The target is a bacterial alpha/beta fold hydrolase, and the starting design is an 83-residue minibinder.

Target: LKGVAVYMYYVYVNDINIAVYDLNPSAKKTVLFIHGWPLGHKIFEYQTNILPKLGYRTVSIDLRGFGKSDATSGGYTYSQLADDIYKVVHAIGLKDFTLVGFSMGGAIVLKYMSLFNGYGVSKLVLAAAAA

Starting design: RRRVRADDDDDYAELDMEETEDGIVIVINMNYGGKEFEIVIIFDKDMSKKDRRRMLELVLDFLKDFGDDFKDFIEDFLRDAFN

In silico complex, binder last:
């Protein structure tokens, strides 16, 4: 993506490094994307395409065990994954953001909402993908 | 297309459900304690009924944190809509 400021960095949480992909970080409106597996792109194309294109800060992470994030031999519960997200949200200071979960990511973000009373979240988007 | 709303003083829950050729879209707009939430749920057309029910159960569990009345309202609508 030419001309888009992309900041990839690590956040140390729960004894592991989580890779964070942070586009347009100076924008005041933030969307946090939680991908499950690399399950494809069957999401609300209209909403998903519009939010990043409207000058929003978009933040995504590699969940533990995926991409450039550290893997562990166990601890892949929804609660642990949600706790990783919560601590990343705190570490990078996200506030008043839209939280988006795709497929397995949907269950993870619901766990986040339940465990942490929706900390920092103003809107929740759950996109269930086909297997 | 189905749309329902429940009010309790200044609090409210509004649910909008539309079935499309690509799947089902549910939008829940809530105001609780002066804070507004929007929840958008998208089910792909090929998603099993079992997986759909599990996701909806997770949503209902979360909604308990905002009061049983709105959770029950949403649960009643979804039970009727998917049966």

The binder's fourth strand pairs with a target strand, with Glu38, Val40 and Ile42 making backbone hydrogen bonds to the target's Leu124, Leu126 and Ala128. Glu38 also forms a salt bridge with target Lys123. Alongside, the binder's first helix lays Met55, Leu58, Val59 and Phe62 against the target, mostly on a helix bearing Ala107, Leu110, Met113 and Ser114.

All structures and effects on binding here come from computation, not experiment. Each trial mutates the reference, the best design so far.

## Trial 1

What does F43M+L58G+L60A do? It is predicted to weaken binding, and the binder cannot be placed reliably. In the reference, Phe43 meets target Ala128 and Leu58 meets Ala107 and Leu110, while Leu60 has no steady contact. Glycine removes a hydrophobic contact and tends to destabilize helices, but the three effects cannot be separated.

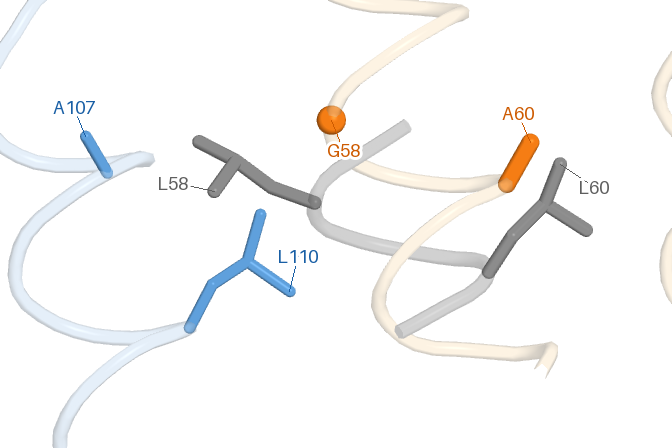
L58G and L60A near target Ala107 and Leu110, with old side chains gray, new ones orange and target residues blue. Here and below, any dashes link polar atoms that lie close in one sampled model; the description keeps to bonds found in a majority of the models.

## Trial 2

How does K35P+D61A+F62K fare? Predicted affinity decreases sharply, leaving the pose uncertain. Lys35 and Asp61 only graze the target, whereas Phe62 rests against its Met113 and Ser114. A charge on that partly hydrophobic patch could be costly, as could a proline in the strand.

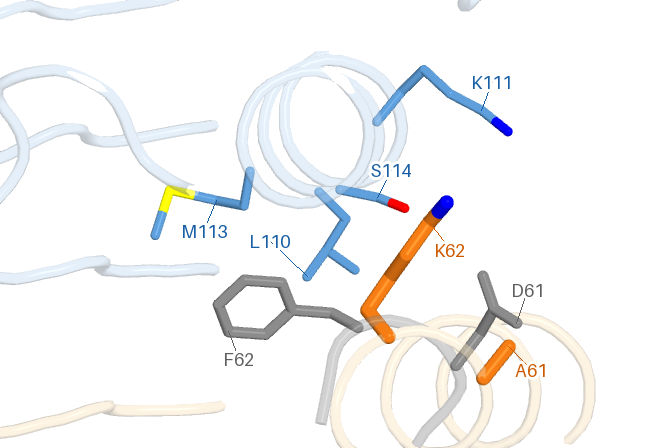
F62K and D61A, laid onto the earlier design's pose, near target Leu110, Lys111, Met113 and Ser114.

## Trial 3

What follows from F37W+I39W+I42W? The design is far less likely to bind, by the model, and no dependable pose emerges. In the reference, Phe37 skims target Val121 and Ser122, Ile39 contacts Leu124, and Ile42 bonds through its backbone. Three tryptophans may be too bulky for the pairing strand.

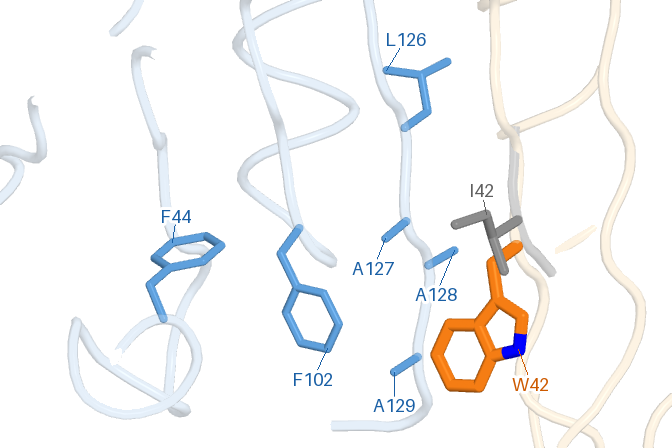
I42W near the target's Phe44, Phe102 and Leu126 to Ala129.

## Trial 4

What about F43I? It is expected to reduce affinity, and the binder's placement becomes unclear. Phe43 lies against target Ala128, and its flat ring may cover that small residue better than branched isoleucine can.

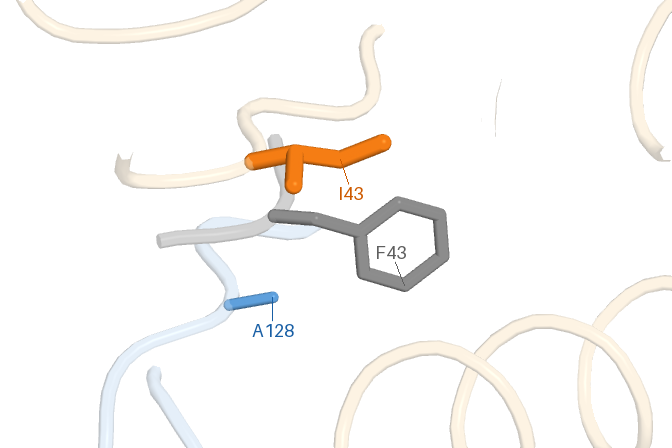
F43I beside target Ala128.

## Trial 5

How does F37L affect binding? Predicted affinity increases greatly. Where phenylalanine only brushes target Val121 and Ser122, leucine settles against Met113. The smaller, more flexible side chain seems to fit better between the target's strand and helix. F37L enters the reference.

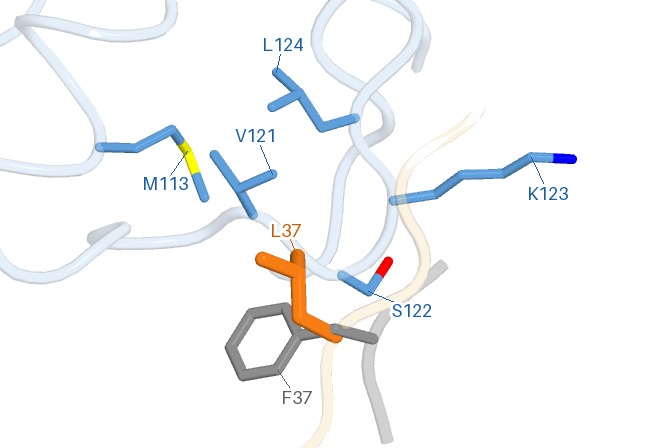
F37L near target Met113 and Val121 to Leu124.

## Trial 6

What happens with D44R? It is predicted to diminish binding. Asp44, at the strand's end, makes a backbone hydrogen bond to target Ala128 and contacts Ala129. Arginine keeps only glancing contact with Ala128 and Ala130, and binder Phe43 loses its hold on Ala128. The long, positive side chain may pry this end loose.

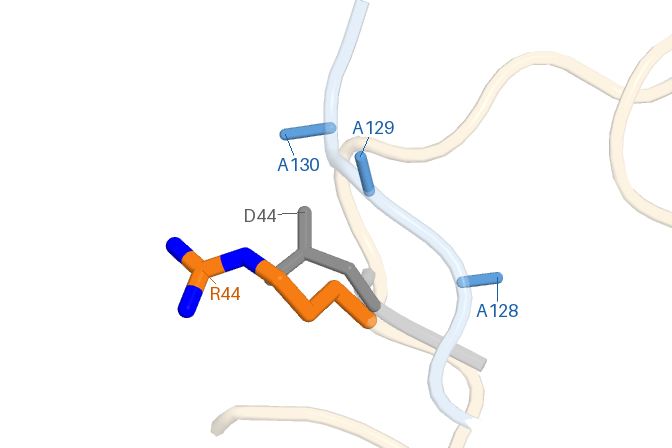
D44R near target Ala128, Ala129 and Ala130.

## Trial 7

What is the effect of L37G? It is predicted to weaken binding severely, and the model finds no trustworthy pose. Glycine has no side chain to offer target Met113 and makes the strand more flexible, which suggests that Leu37 is an anchor.

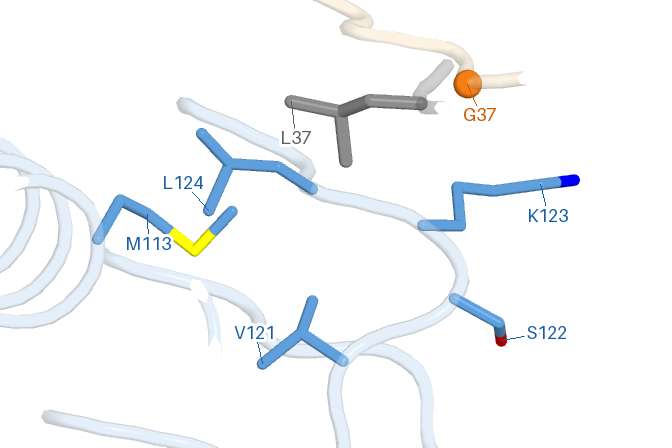
L37G near target Met113 and Val121 to Leu124.

## Trial 8

How does D44S compare? Predicted affinity is about the same. Serine keeps the backbone bond to target Ala128 and the contact with Ala129, so the negative charge appears dispensable. The reference retains Asp44.

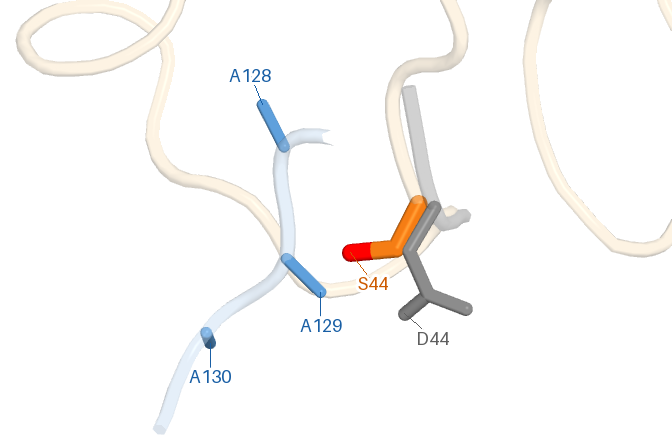
D44S near target Ala128, Ala129 and Ala130.

## Trial 9

What comes of V40Q+D44M+F62L? The combination is expected to reduce affinity. Gln40 and Met44 preserve their predecessors' contacts. Leu62 still reaches target Met113 but not Leu110, which binder Leu58 and Val59 now contact, and Glu38 gains a backbone bond to target Ser122. Losing the ring may matter, as may replacing strand-favoring valine, but neither is tested alone.

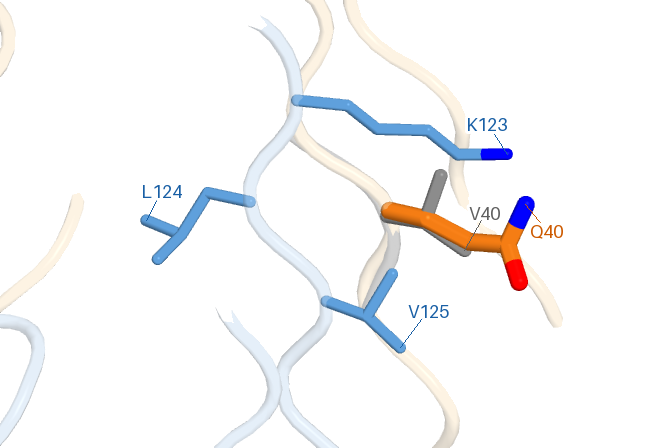
V40Q near target Lys123, Leu124 and Val125.

## Trial 10

And I42K? This variant is less likely to bind, by the model. The backbone bonds to target Leu126 and Ala128 persist, so the contacts do not explain the result. Lysine may support the strand less well than beta-branched, hydrophobic isoleucine.

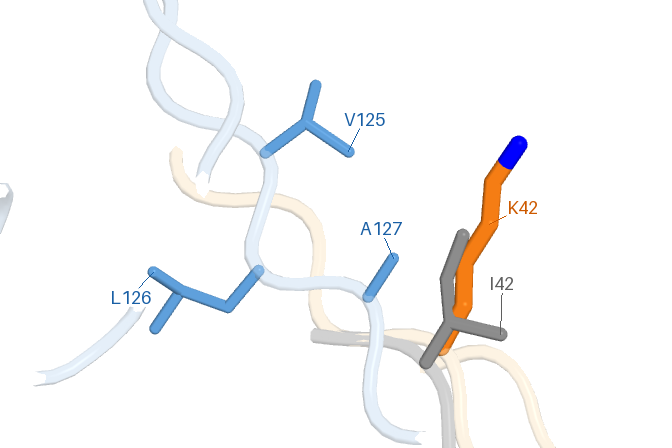
I42K near target Val125, Leu126 and Ala127.

## Trial 11

Where does Y12T+K35R+M55L lead? Predicted affinity decreases. Arg35 replaces lysine's hydrogen bond to target Asn117 with bonds to the backbone of Asn117, Gly118 and Val121, and binder Glu38 gains one to Ser122. However, Leu55 grazes only Ala128, where methionine brushes a wider patch, and binder Phe43 loses Ala128. Position 12 has no steady contact either way. Extra hydrogen bonds do not guarantee a better prediction.

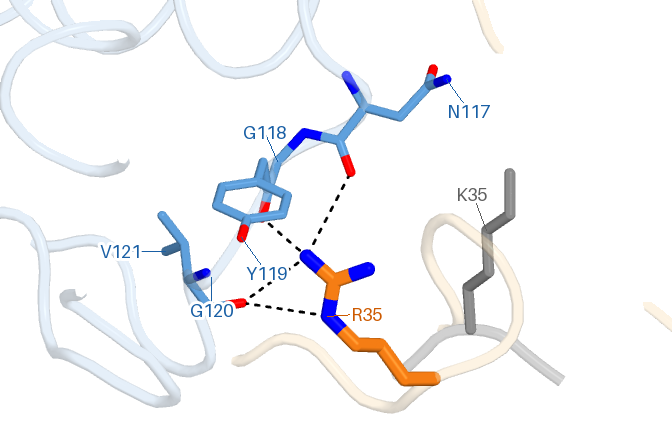
K35R near target Asn117 to Val121.

## Trial 12

What does F62Y change? It is predicted to strengthen binding. Tyrosine keeps the ring against target Leu110 and Met113 and also reaches Ser114, while binder Glu38 gains a backbone bond to Ser122. A hydroxyl-tipped ring plausibly suits a hydrophobic patch with a polar rim. F62Y is carried forward.

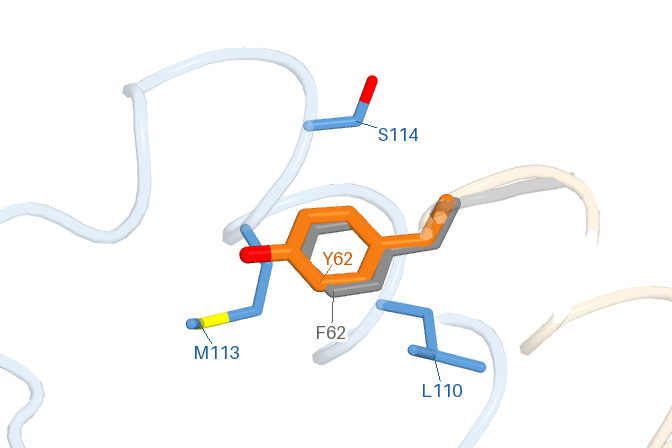
F62Y near target Leu110, Met113 and Ser114.

## Trial 13

How does D7E+M17V+S48P turn out? The trio is predicted to diminish binding. None of these positions, two in loops and one in the second strand, steadily contacts the target before or after. Any cause is probably indirect, perhaps in the binder's own fold.

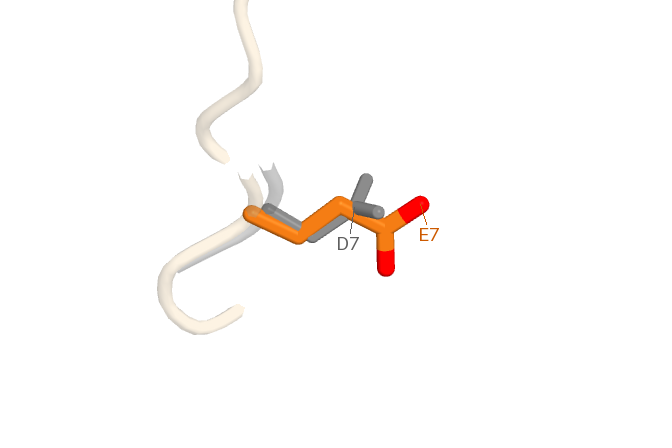
D7E, with no target residue close enough to be drawn.

## Trial 14

What results from E38H? A reduction in affinity is expected. Histidine still lies against target Lys123 and bonds to the Leu124 backbone, but the salt bridge and the Ser122 bond disappear. Binder Leu37 also loses Met113, although Lys35 gains a hydrogen bond to Asn117. Glutamate's charge may help seat this end of the strand.

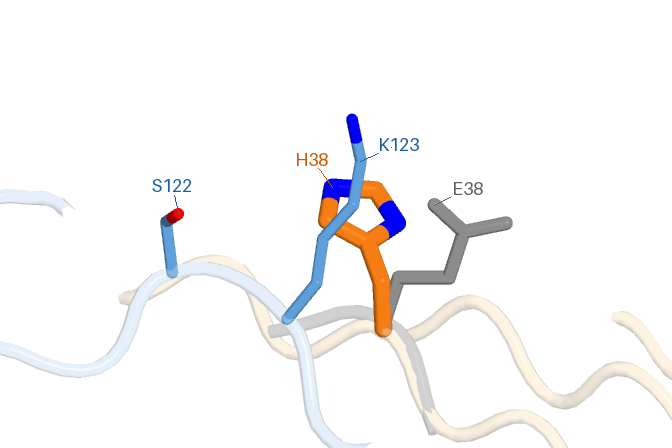
E38H near target Ser122 and Lys123.

## Trial 15

How does the model rate E36K+E38V+I39V? The design is less likely to bind. Position 36 still just skims target Ser122, and Val39 still meets Leu124. Val38 keeps both backbone bonds but loses the salt bridge and contact with Lys123. This fits a preference for glutamate there, though the other mutations may contribute.

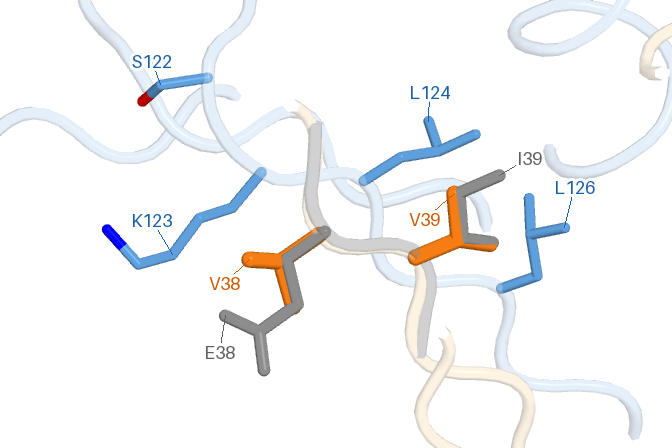
E38V and I39V near target Ser122, Lys123, Leu124 and Leu126.

## Trial 16

What does M47L+M55L+F73L do? It is expected to enhance affinity. Leu47, in a loop, keeps methionine's contact with target Ala128, and binder Asp44 gains a hydrogen bond to the Ala130 backbone. Leu55 gives up Gly106 and Leu126 and only brushes Ala128, while position 73, in the second helix, remains without steady contact. The strand's end may sit more snugly, but no single mutation can be credited. All three join the reference.

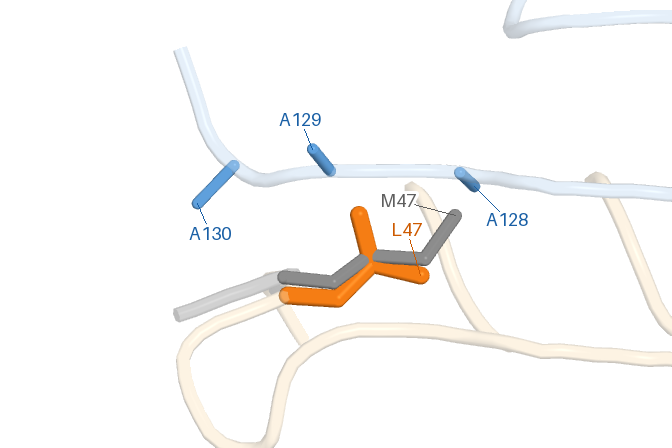
M47L near target Ala128, Ala129 and Ala130.

## Trial 17

What does K35R do on its own? Predicted binding is essentially unchanged. Lysine's hydrogen bond to the backbone of target Asn117 gives way to a light touch, suggesting that this bond contributes little. Lys35 stays.

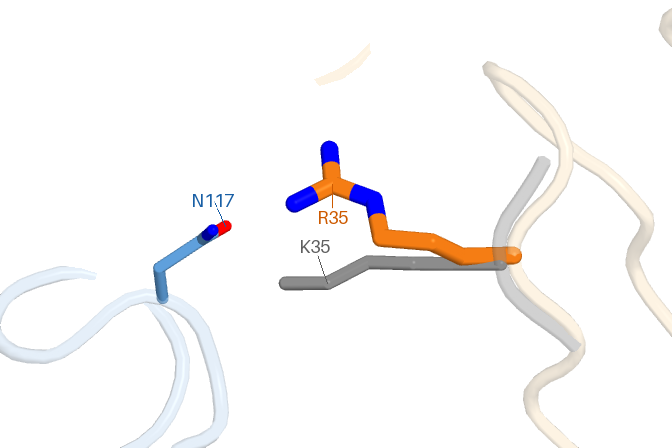
K35R beside target Asn117.

## Trial 18

How does D44S fare in the current reference? Predicted affinity holds about level. Serine keeps the bonds to target Ala128 and Ala130 and the contact with Ala129, which binder Leu47 now also reaches. Either small polar residue seems to serve, and Asp44 remains.

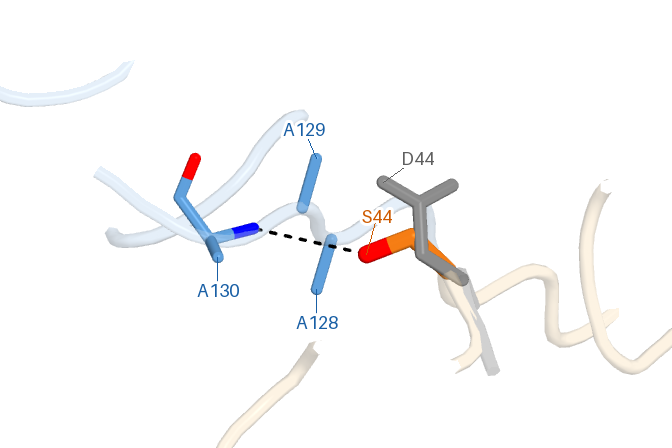
D44S near target Ala128, Ala129 and Ala130.

## What the target wants

The best design is that of trial 16, carrying F37L+M47L+M55L+F62Y+F73L. Its interface is modelled with confidence, and it is predicted to bind far more strongly than the starting design.

Final design: RRRVRADDDDDYAELDMEETEDGIVIVINMNYGGKELEIVIIFDKDLSKKDRRRLLELVLDYLKDFGDDFKDLIEDFLRDAFN

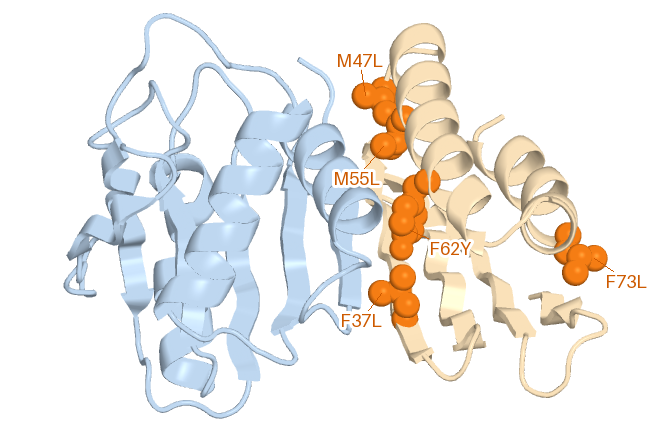
The final complex, with the target pale blue, the binder pale orange and side chains that differ from the start as orange spheres.

The predictions favor a binder strand whose positions 38, 40, 42 and 44 pair with the target backbone from Ser122 to Ala128. Along it, they favor leucine at 37 against target Met113, glutamate at 38 beside Lys123 (though the final model shows no salt bridge), isoleucine at 42, phenylalanine at 43 over Ala128, and a small polar residue at 44. Binder Ile39, Ile41 and Leu47 add hydrophobic contacts with Leu124, Leu126 and Ala128, respectively.

On the binder's helix, they favor tyrosine at 62 across target Leu110, Met113 and Ser114, supported by Leu58 against Ala107 and a hydrogen bond from Asp65 to Ser114.

They disfavor glycine at 37, histidine at 38, lysine at 42, isoleucine at 43 and arginine at 44. Multiple tryptophans in the strand, glycine at 58 and lysine at 62 also look risky, though these appear only in combined mutations.